The starting design is a 94-residue helical minibinder against the protein component of ribonuclease P from Clostridia.

Target: MKVPEKIKKNYLFKKVYSKGKYYAESCLVLYVLKNNEDTNKVGYSVSKKIGNSVKRNRVKRLMRENFRKISDKIKPGYLIVFTARPKSSEASYYDIEREMINAVKRARLFKEDVE

Starting design: GMLEELKRIMIKAARKIEELSEEQKEEYIRRIRNANMRELAKILKELFYVAVMPDIFAGYFEDEEIEEGQFEEEVASMPLDEQANFLMNLAAIL

Backbone model:
Amino acid sequence: MKVPEKIKKNYLFKKVYSKGKYYAESCLVLYVLKNNEDTNKVGYSVSKKIGNSVKRNRVKRLMRENFRKISDKIKPGYLIVFTARPKSSEASYYDIEREMINAVKRARLFKEDVE
Amino acid sequence: GMLEELKRIMIKAARKIEELSEEQKEEYIRRIRNANMRELAKILKELFYVAVMPDIFAGYFEDEEIEEGQFEEEVASMPLDEQANFLMNLAAIL
Repeated sequence: MKVPEKIKKNYLFKKVYSKGKYYAESCLVLYVLKNNEDTNKVGYSVSKKIGNSVKRNRVKRLMRENFRKISDKIKPGYLIVFTARPKSSEASYYDIEREMINAVKRARLFKEDVE
Repeated sequence: GMLEELKRIMIKAARKIEELSEEQKEEYIRRIRNANMRELAKILKELFYVAVMPDIFAGYFEDEEIEEGQFEEEVASMPLDEQANFLMNLAAIL
């Protein structure tokens, strides 16, 4: 179970980086790839350059929590990866919120609502 | 097209790497300008190591040791348009 799961996640990142499009912000990069399923799959990547495990888990948690708040507004059928850039080590919750929303807007991932 | 865009992105990334002296940045920029796709893959790997971010590549080969040249071979196995896209997507992290 665990070993197949790691292979799956690694394959997901490889697929998205090779075929997806990127939308860069100051502290994170959004990668998007349309898939053949009707649900979204989301991954989060944080380099060891960000810091120790506590700092890396903080950044990953901030990205995950911010995406969770908007996930029901996201178009289905995408492989989605958020990768932290070096500046994220200094990012606040609100920096990540703003940048994530900007990236998602530029990728046109919000459902057609809008406002 | 894609090769020129990749070079532009990699040059921009190289200028941001704090671990490089200005002289080293100019040498990387010269190498990038004169590189083909295979050479760009090698240079990008070097830039990630210089930036102390080698684990970005380890994420690709999680649970496997990375052999010398393995990244370059993985890139070379892709269609040419995917090679450029892959390298641009990685360079955007820097």

The binder's sixth helix lies across target Y17, S18, Y22 and Y31. Binder residues 51 to 55 meet the target's S47, K48 and K49, while binder Y60 reaches target N10 and K14. All structures and effects here come from a prediction model, and real binding may differ. Each variant is compared with the reference, the best design up to that point.

## Variant 1: Y60T

Binder Y60, in helix 4, rests against target K14 and makes a backbone hydrogen bond with N10. With threonine here, the design is predicted to bind worse. No reliable pose emerges, but a short, β-branched side chain may reach the target poorly and suit the helix less.

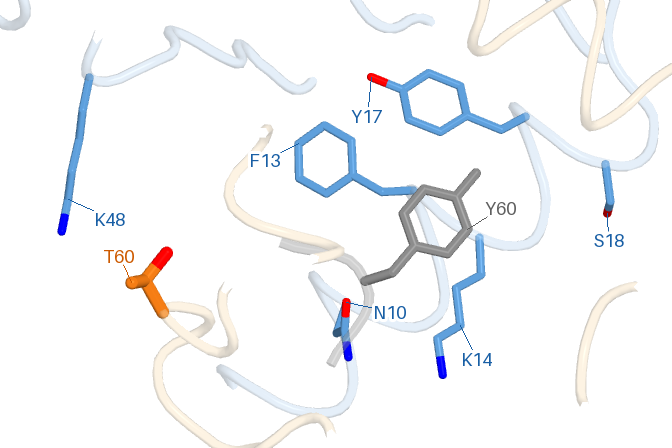
Y60T overlaid on the reference pose near target N10 and K14, with the old side chain gray, the new one orange and target residues blue. In every panel, a dashed line is a polar contact in that particular model; the text follows the consensus of the predictions, so the two can differ.

## Variant 2: D55T

Binder D55 nestles against target S47 and K48, hydrogen-bonding to the serine and to the lysine's backbone. The threonine variant is predicted to bind worse, and its placement is uncertain. Threonine probably cannot reproduce the carboxylate's hydrogen bonds.

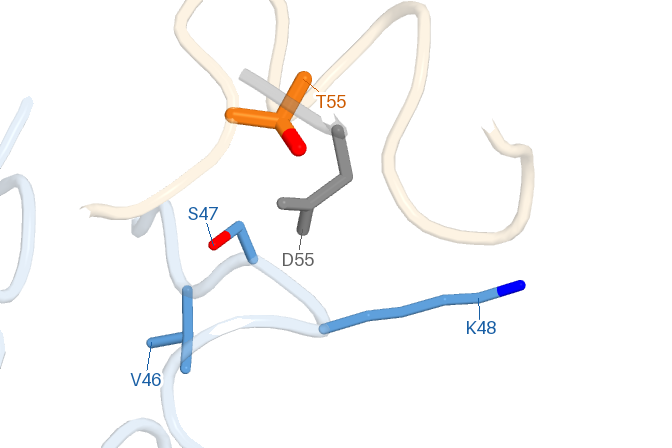
D55T beside target V46, S47 and K48.

## Variant 3: A51D

The backbone of binder A51 hydrogen-bonds to target K49. Aspartate makes predicted binding worse, despite the nearby positive charge. There is no dependable pose to explain this, though aspartate may disturb helix 3.

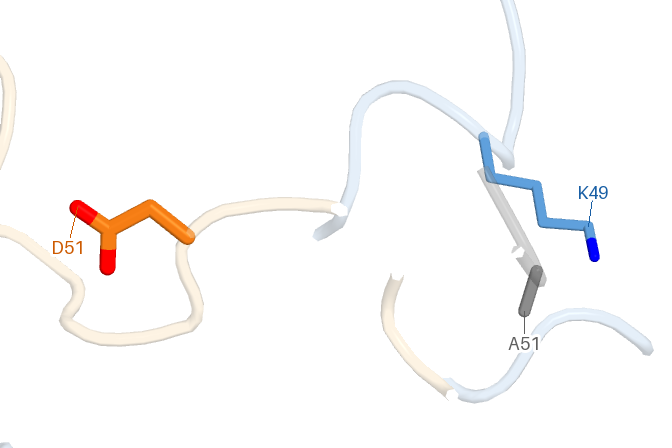
A51D overlaid on the reference pose near target K49.

## Variant 4: A51L and D55T

These replacements alter both the alanine bonded to target K49 and the aspartate bonded to S47 and K48. The pair is predicted to bind worse, with no clear placement. D55T was unfavorable alone, so leucine's own effect remains unknown.

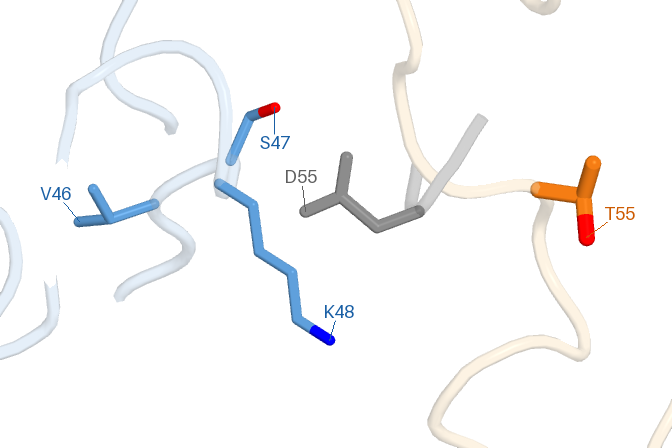
D55T overlaid on the reference pose near target S47 and K48.

## Variant 5: E19A

Binder E19 forms a salt bridge from a loop to target K49. Alanine leaves predicted binding about the same, and the reference keeps E19. The contact disappears, suggesting that it contributes little, as is common for salt bridges exposed to water.

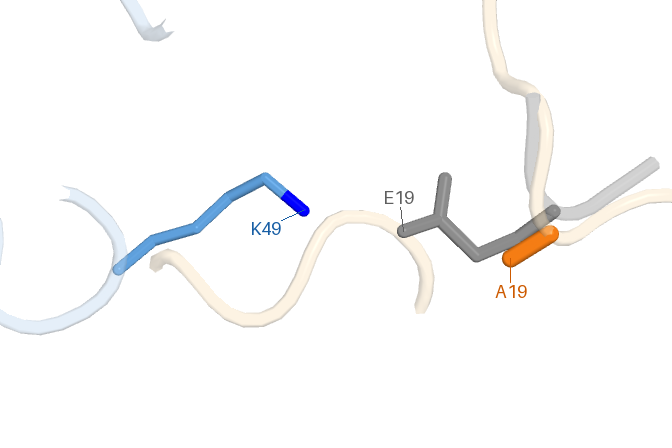
E19A with target K49.

## Variant 6: M53L and D63E

Binder M53 lies against target K49 and P86, whereas D63 has no lasting partner. Predicted binding is worse after both are replaced, and the pose is unresolved. Losing methionine's flexible reach is a plausible cause, but neither change is tested alone.

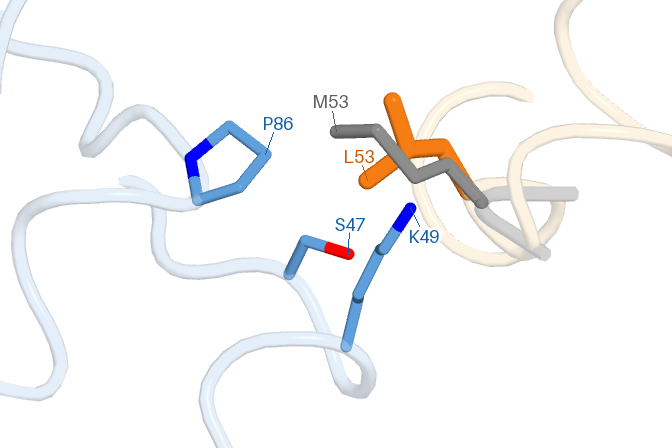
M53L near target S47, K49 and P86.

## Variant 7: N89S

In helix 6, binder N89 touches target Y17, Y22 and Y31 and hydrogen-bonds to the backbones of Y17 and G20. The serine variant is predicted to bind better and becomes the reference.

S89 gives up G20 and Y22 but keeps its packing and hydrogen bonds with Y17 and Y31. Binder M88 now meets target Y22, and binder A92 meets target V29. The smaller side chain may let the helix settle more snugly.

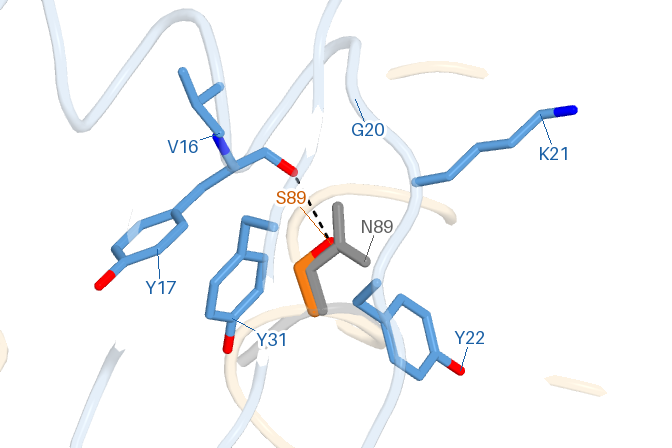
N89S among target Y17, G20, Y22 and Y31.

## Variant 8: Y60L

In this reference, binder Y60 leans only on target K14. Leucine gives better predicted binding and is carried forward.

L60 contacts target F13, K14 and Y17 and makes a backbone hydrogen bond to K14, while binder E82 gains a salt bridge to target K19. Leucine seems to fit this largely nonpolar patch better than bulky tyrosine or short threonine.

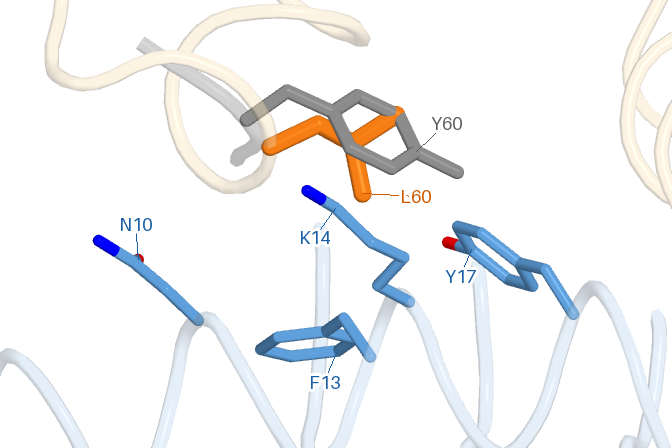
Y60L beside target F13, K14 and Y17.

## Variant 9: E62F and M88E

Binder E62 grazes target N10, and binder M88 rests on target Y22. Replacing both makes no appreciable difference to predicted binding, so neither change is kept. F62 lies against N10 and E88 still meets Y22. Both sites may be tolerant, or the effects may cancel.

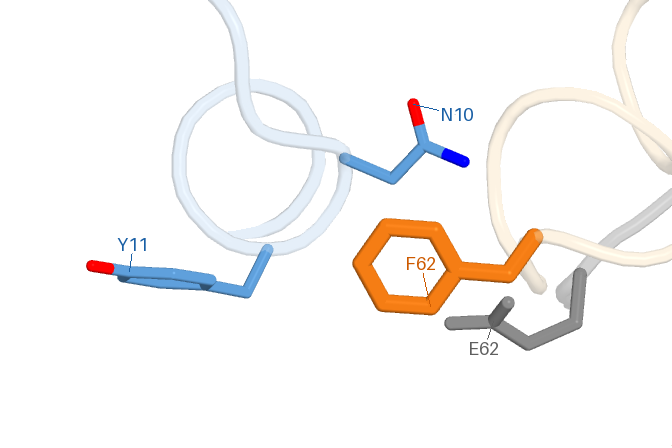
E62F near target N10 and Y11.

## Variant 10: V50A

Binder V50, in helix 3, makes no persistent contact with the target. With alanine the design is predicted to bind better, and it becomes the reference. A50 also lacks a partner, so contacts do not explain the gain. Alanine's greater preference for helices may contribute.

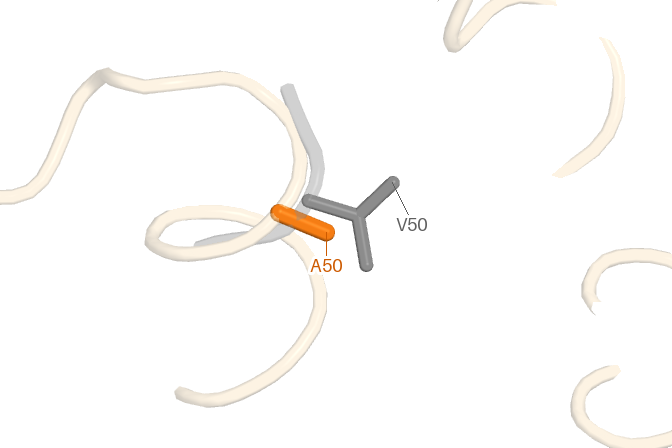
V50A, with no target residue close enough to show.

## Variant 11: D63G

Binder D63 sits in a loop without a regular target partner. The glycine variant is predicted to bind about as well and is not retained. Glycine adds no contact, which suggests that this side chain matters little to the interface.

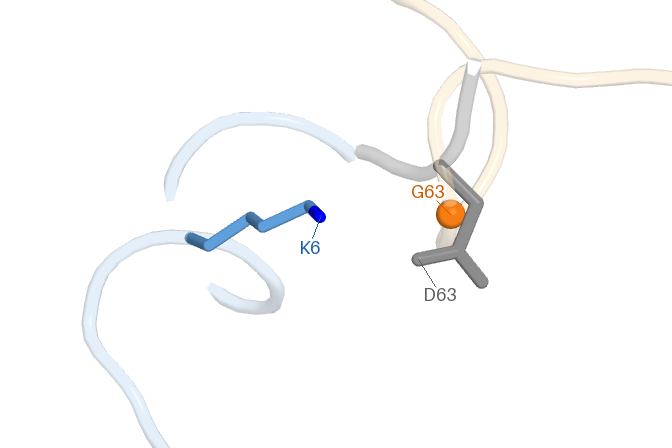
D63G with target K6.

## Variant 12: L90G

Binder L90 presses against target Y17 from helix 6. Predicted binding is far worse with glycine. The contact vanishes, and the likely cost is twofold: less nonpolar surface against the ring and a less stable helix.

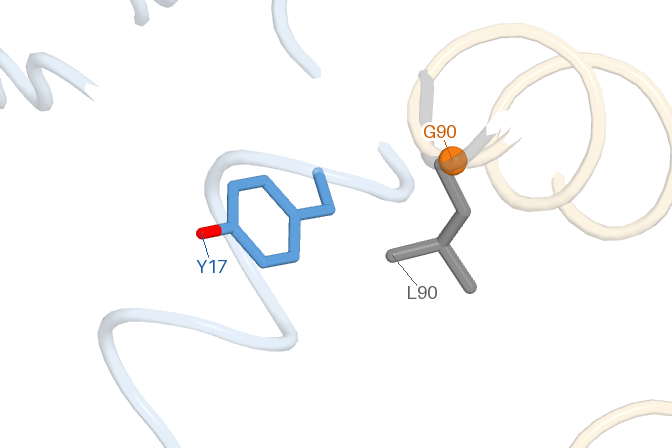
L90G beside target Y17.

## Variant 13: F61D and F86V

Binder F61 touches target K14, while binder F86 covers target Y17 and S18. This variant is predicted to bind far worse.

The binder shifts: D61 meets target N10, V86 retains only S18, and binder L60 loses its packing with K14 and Y17. Removing both rings probably undermines the hydrophobic cluster, although their separate contributions are unknown.

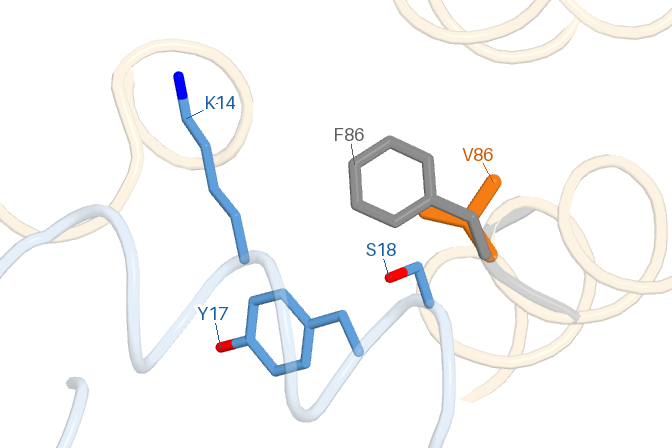
F86V near target K14, Y17 and S18.

## Variant 14: D55Q

Binder D55 still hydrogen-bonds to target S47 and the K48 backbone. With glutamine, predicted binding becomes far worse. Q55 touches K48 but makes neither bond. Polarity alone appears insufficient where aspartate's length and charge suit this lysine-rich site.

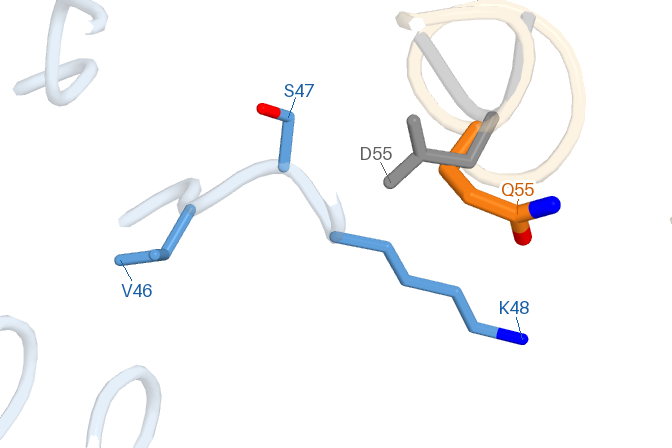
D55Q beside target V46, S47 and K48.

## Variant 15: E19W and M78S

Binder E19 pairs with target K49, and binder M78 reaches from a loop to target S18. The double replacement is predicted to bind far worse and yields no trustworthy pose. Because E19A was tolerated, tryptophan's bulk or the loss of methionine is a likelier cause than the missing salt bridge.

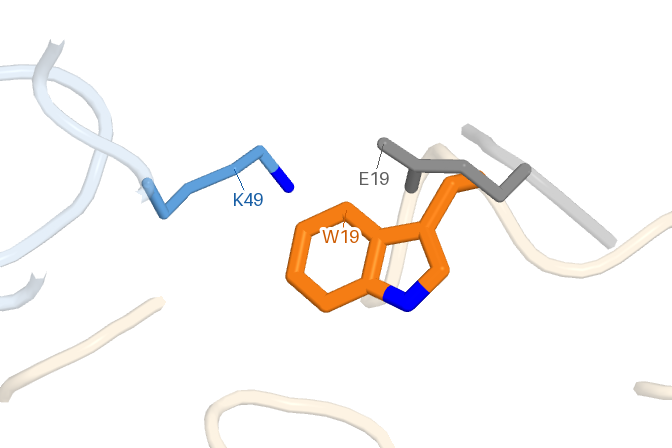
E19W overlaid on the reference pose near target K49.

## Variant 16: V52G and F57L

The binder's loop residue V52 brushes target K49, and its F57, in helix 4, has no stable target contact. Together the replacements are predicted to bind better, and both enter the reference.

G52 lightly contacts target S47 and K49, L57 stays off the target, and binder M53 gains packing against S47. A more flexible loop or altered internal packing could be responsible.

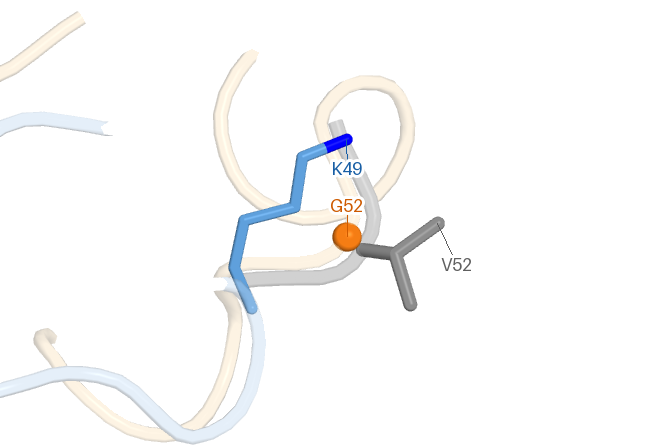
V52G near target K49.

## Variant 17: D55T and I93D

Binder D55 holds target S47 and K48, while binder I93 sits against T83 on a target strand. Far worse binding is predicted for this pair, with no convincing pose. D55T was already unfavorable alone, and putting a charge at a packing position may add to the cost.

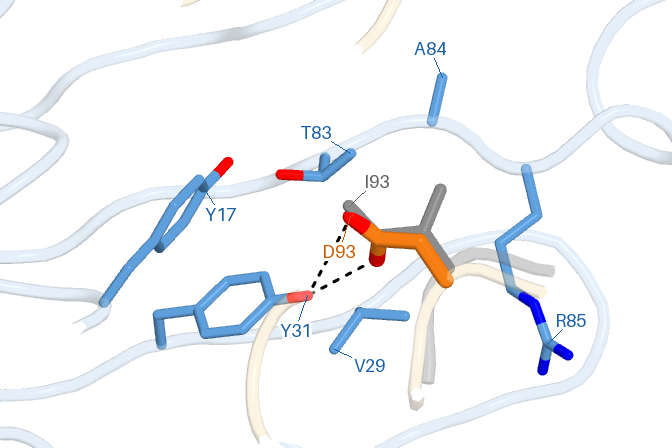
I93D near target Y31, T83 and R85.

## Variant 18: G52H

Binder G52 only skims target S47 and K49. Predicted binding is essentially unchanged with histidine, so glycine stays. H52 grazes K49, and binder I93 gains a backbone hydrogen bond to target R85. Glycine's flexibility therefore seems dispensable here.

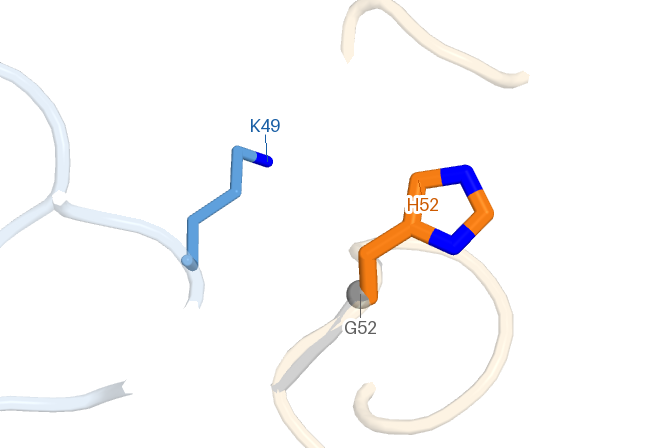
G52H near target K49.

## Variant 19: D55L and F86L

Binder D55 bonds to target S47 and K48, and binder F86 lies over target Y17 and S18. With leucine at both positions, the design is predicted to bind far worse.

L55 touches K48 without either hydrogen bond, whereas L86 keeps both partners. Binder M53 loses target S47, and binder L60 loses its bond to K14, although binder I93 gains contacts with target Y31 and R85. The other replacements of D55 suggest it is the main cause, but F86L may contribute.

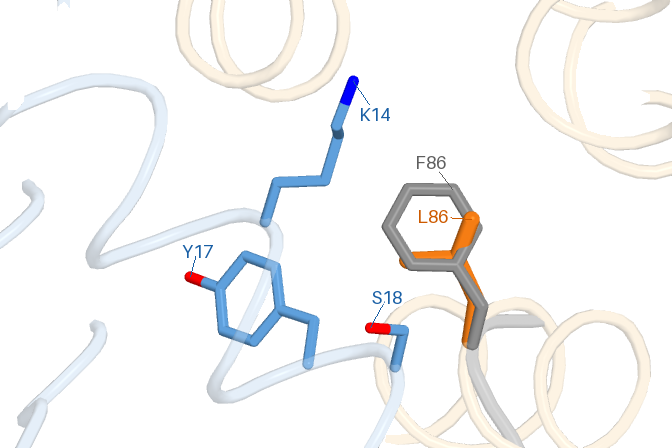
F86L near target K14, Y17 and S18.

## What the target favors

The best design is variant 16, which carries V50A, V52G, F57L, Y60L and N89S. It is predicted to bind far better than the start, with a confidently modelled interface.

Final design: GMLEELKRIMIKAARKIEELSEEQKEEYIRRIRNANMRELAKILKELFYAAGMPDILAGLFEDEEIEEGQFEEEVASMPLDEQANFLMSLAAIL

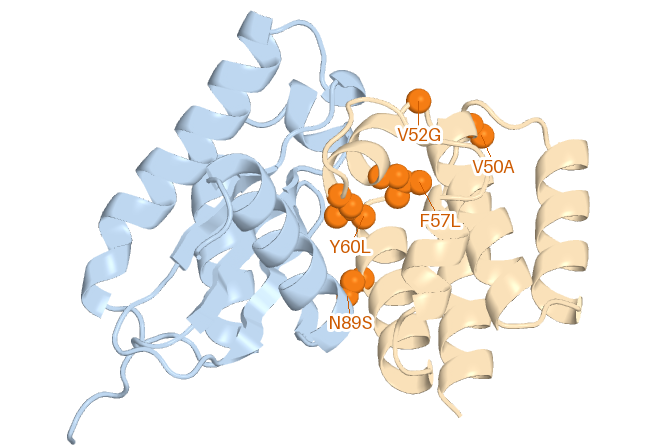
The final complex, with the target pale blue, the binder pale orange and side chains that differ from the start as orange spheres.

The predictions favor nonpolar packing around target Y17, supplied by binder L60, L90 and probably F86, with a small serine at 89 bonding to the Y17 backbone. Binder M88, A92 and I93 extend this surface onto target Y22, V29 and T83. At target S47 and K48, they favor aspartate at binder position 55, flanked by A51 and M53. Alanine is preferred to valine at 50, and G52 with L57 helps as a pair.

The changes to avoid, according to the predictions, are replacing D55, putting aspartate at 51 or threonine at 60, and stripping large nonpolar side chains from around target Y17. Binder positions 19, 52 and 63 appear more forgiving, at least toward the single replacements tried.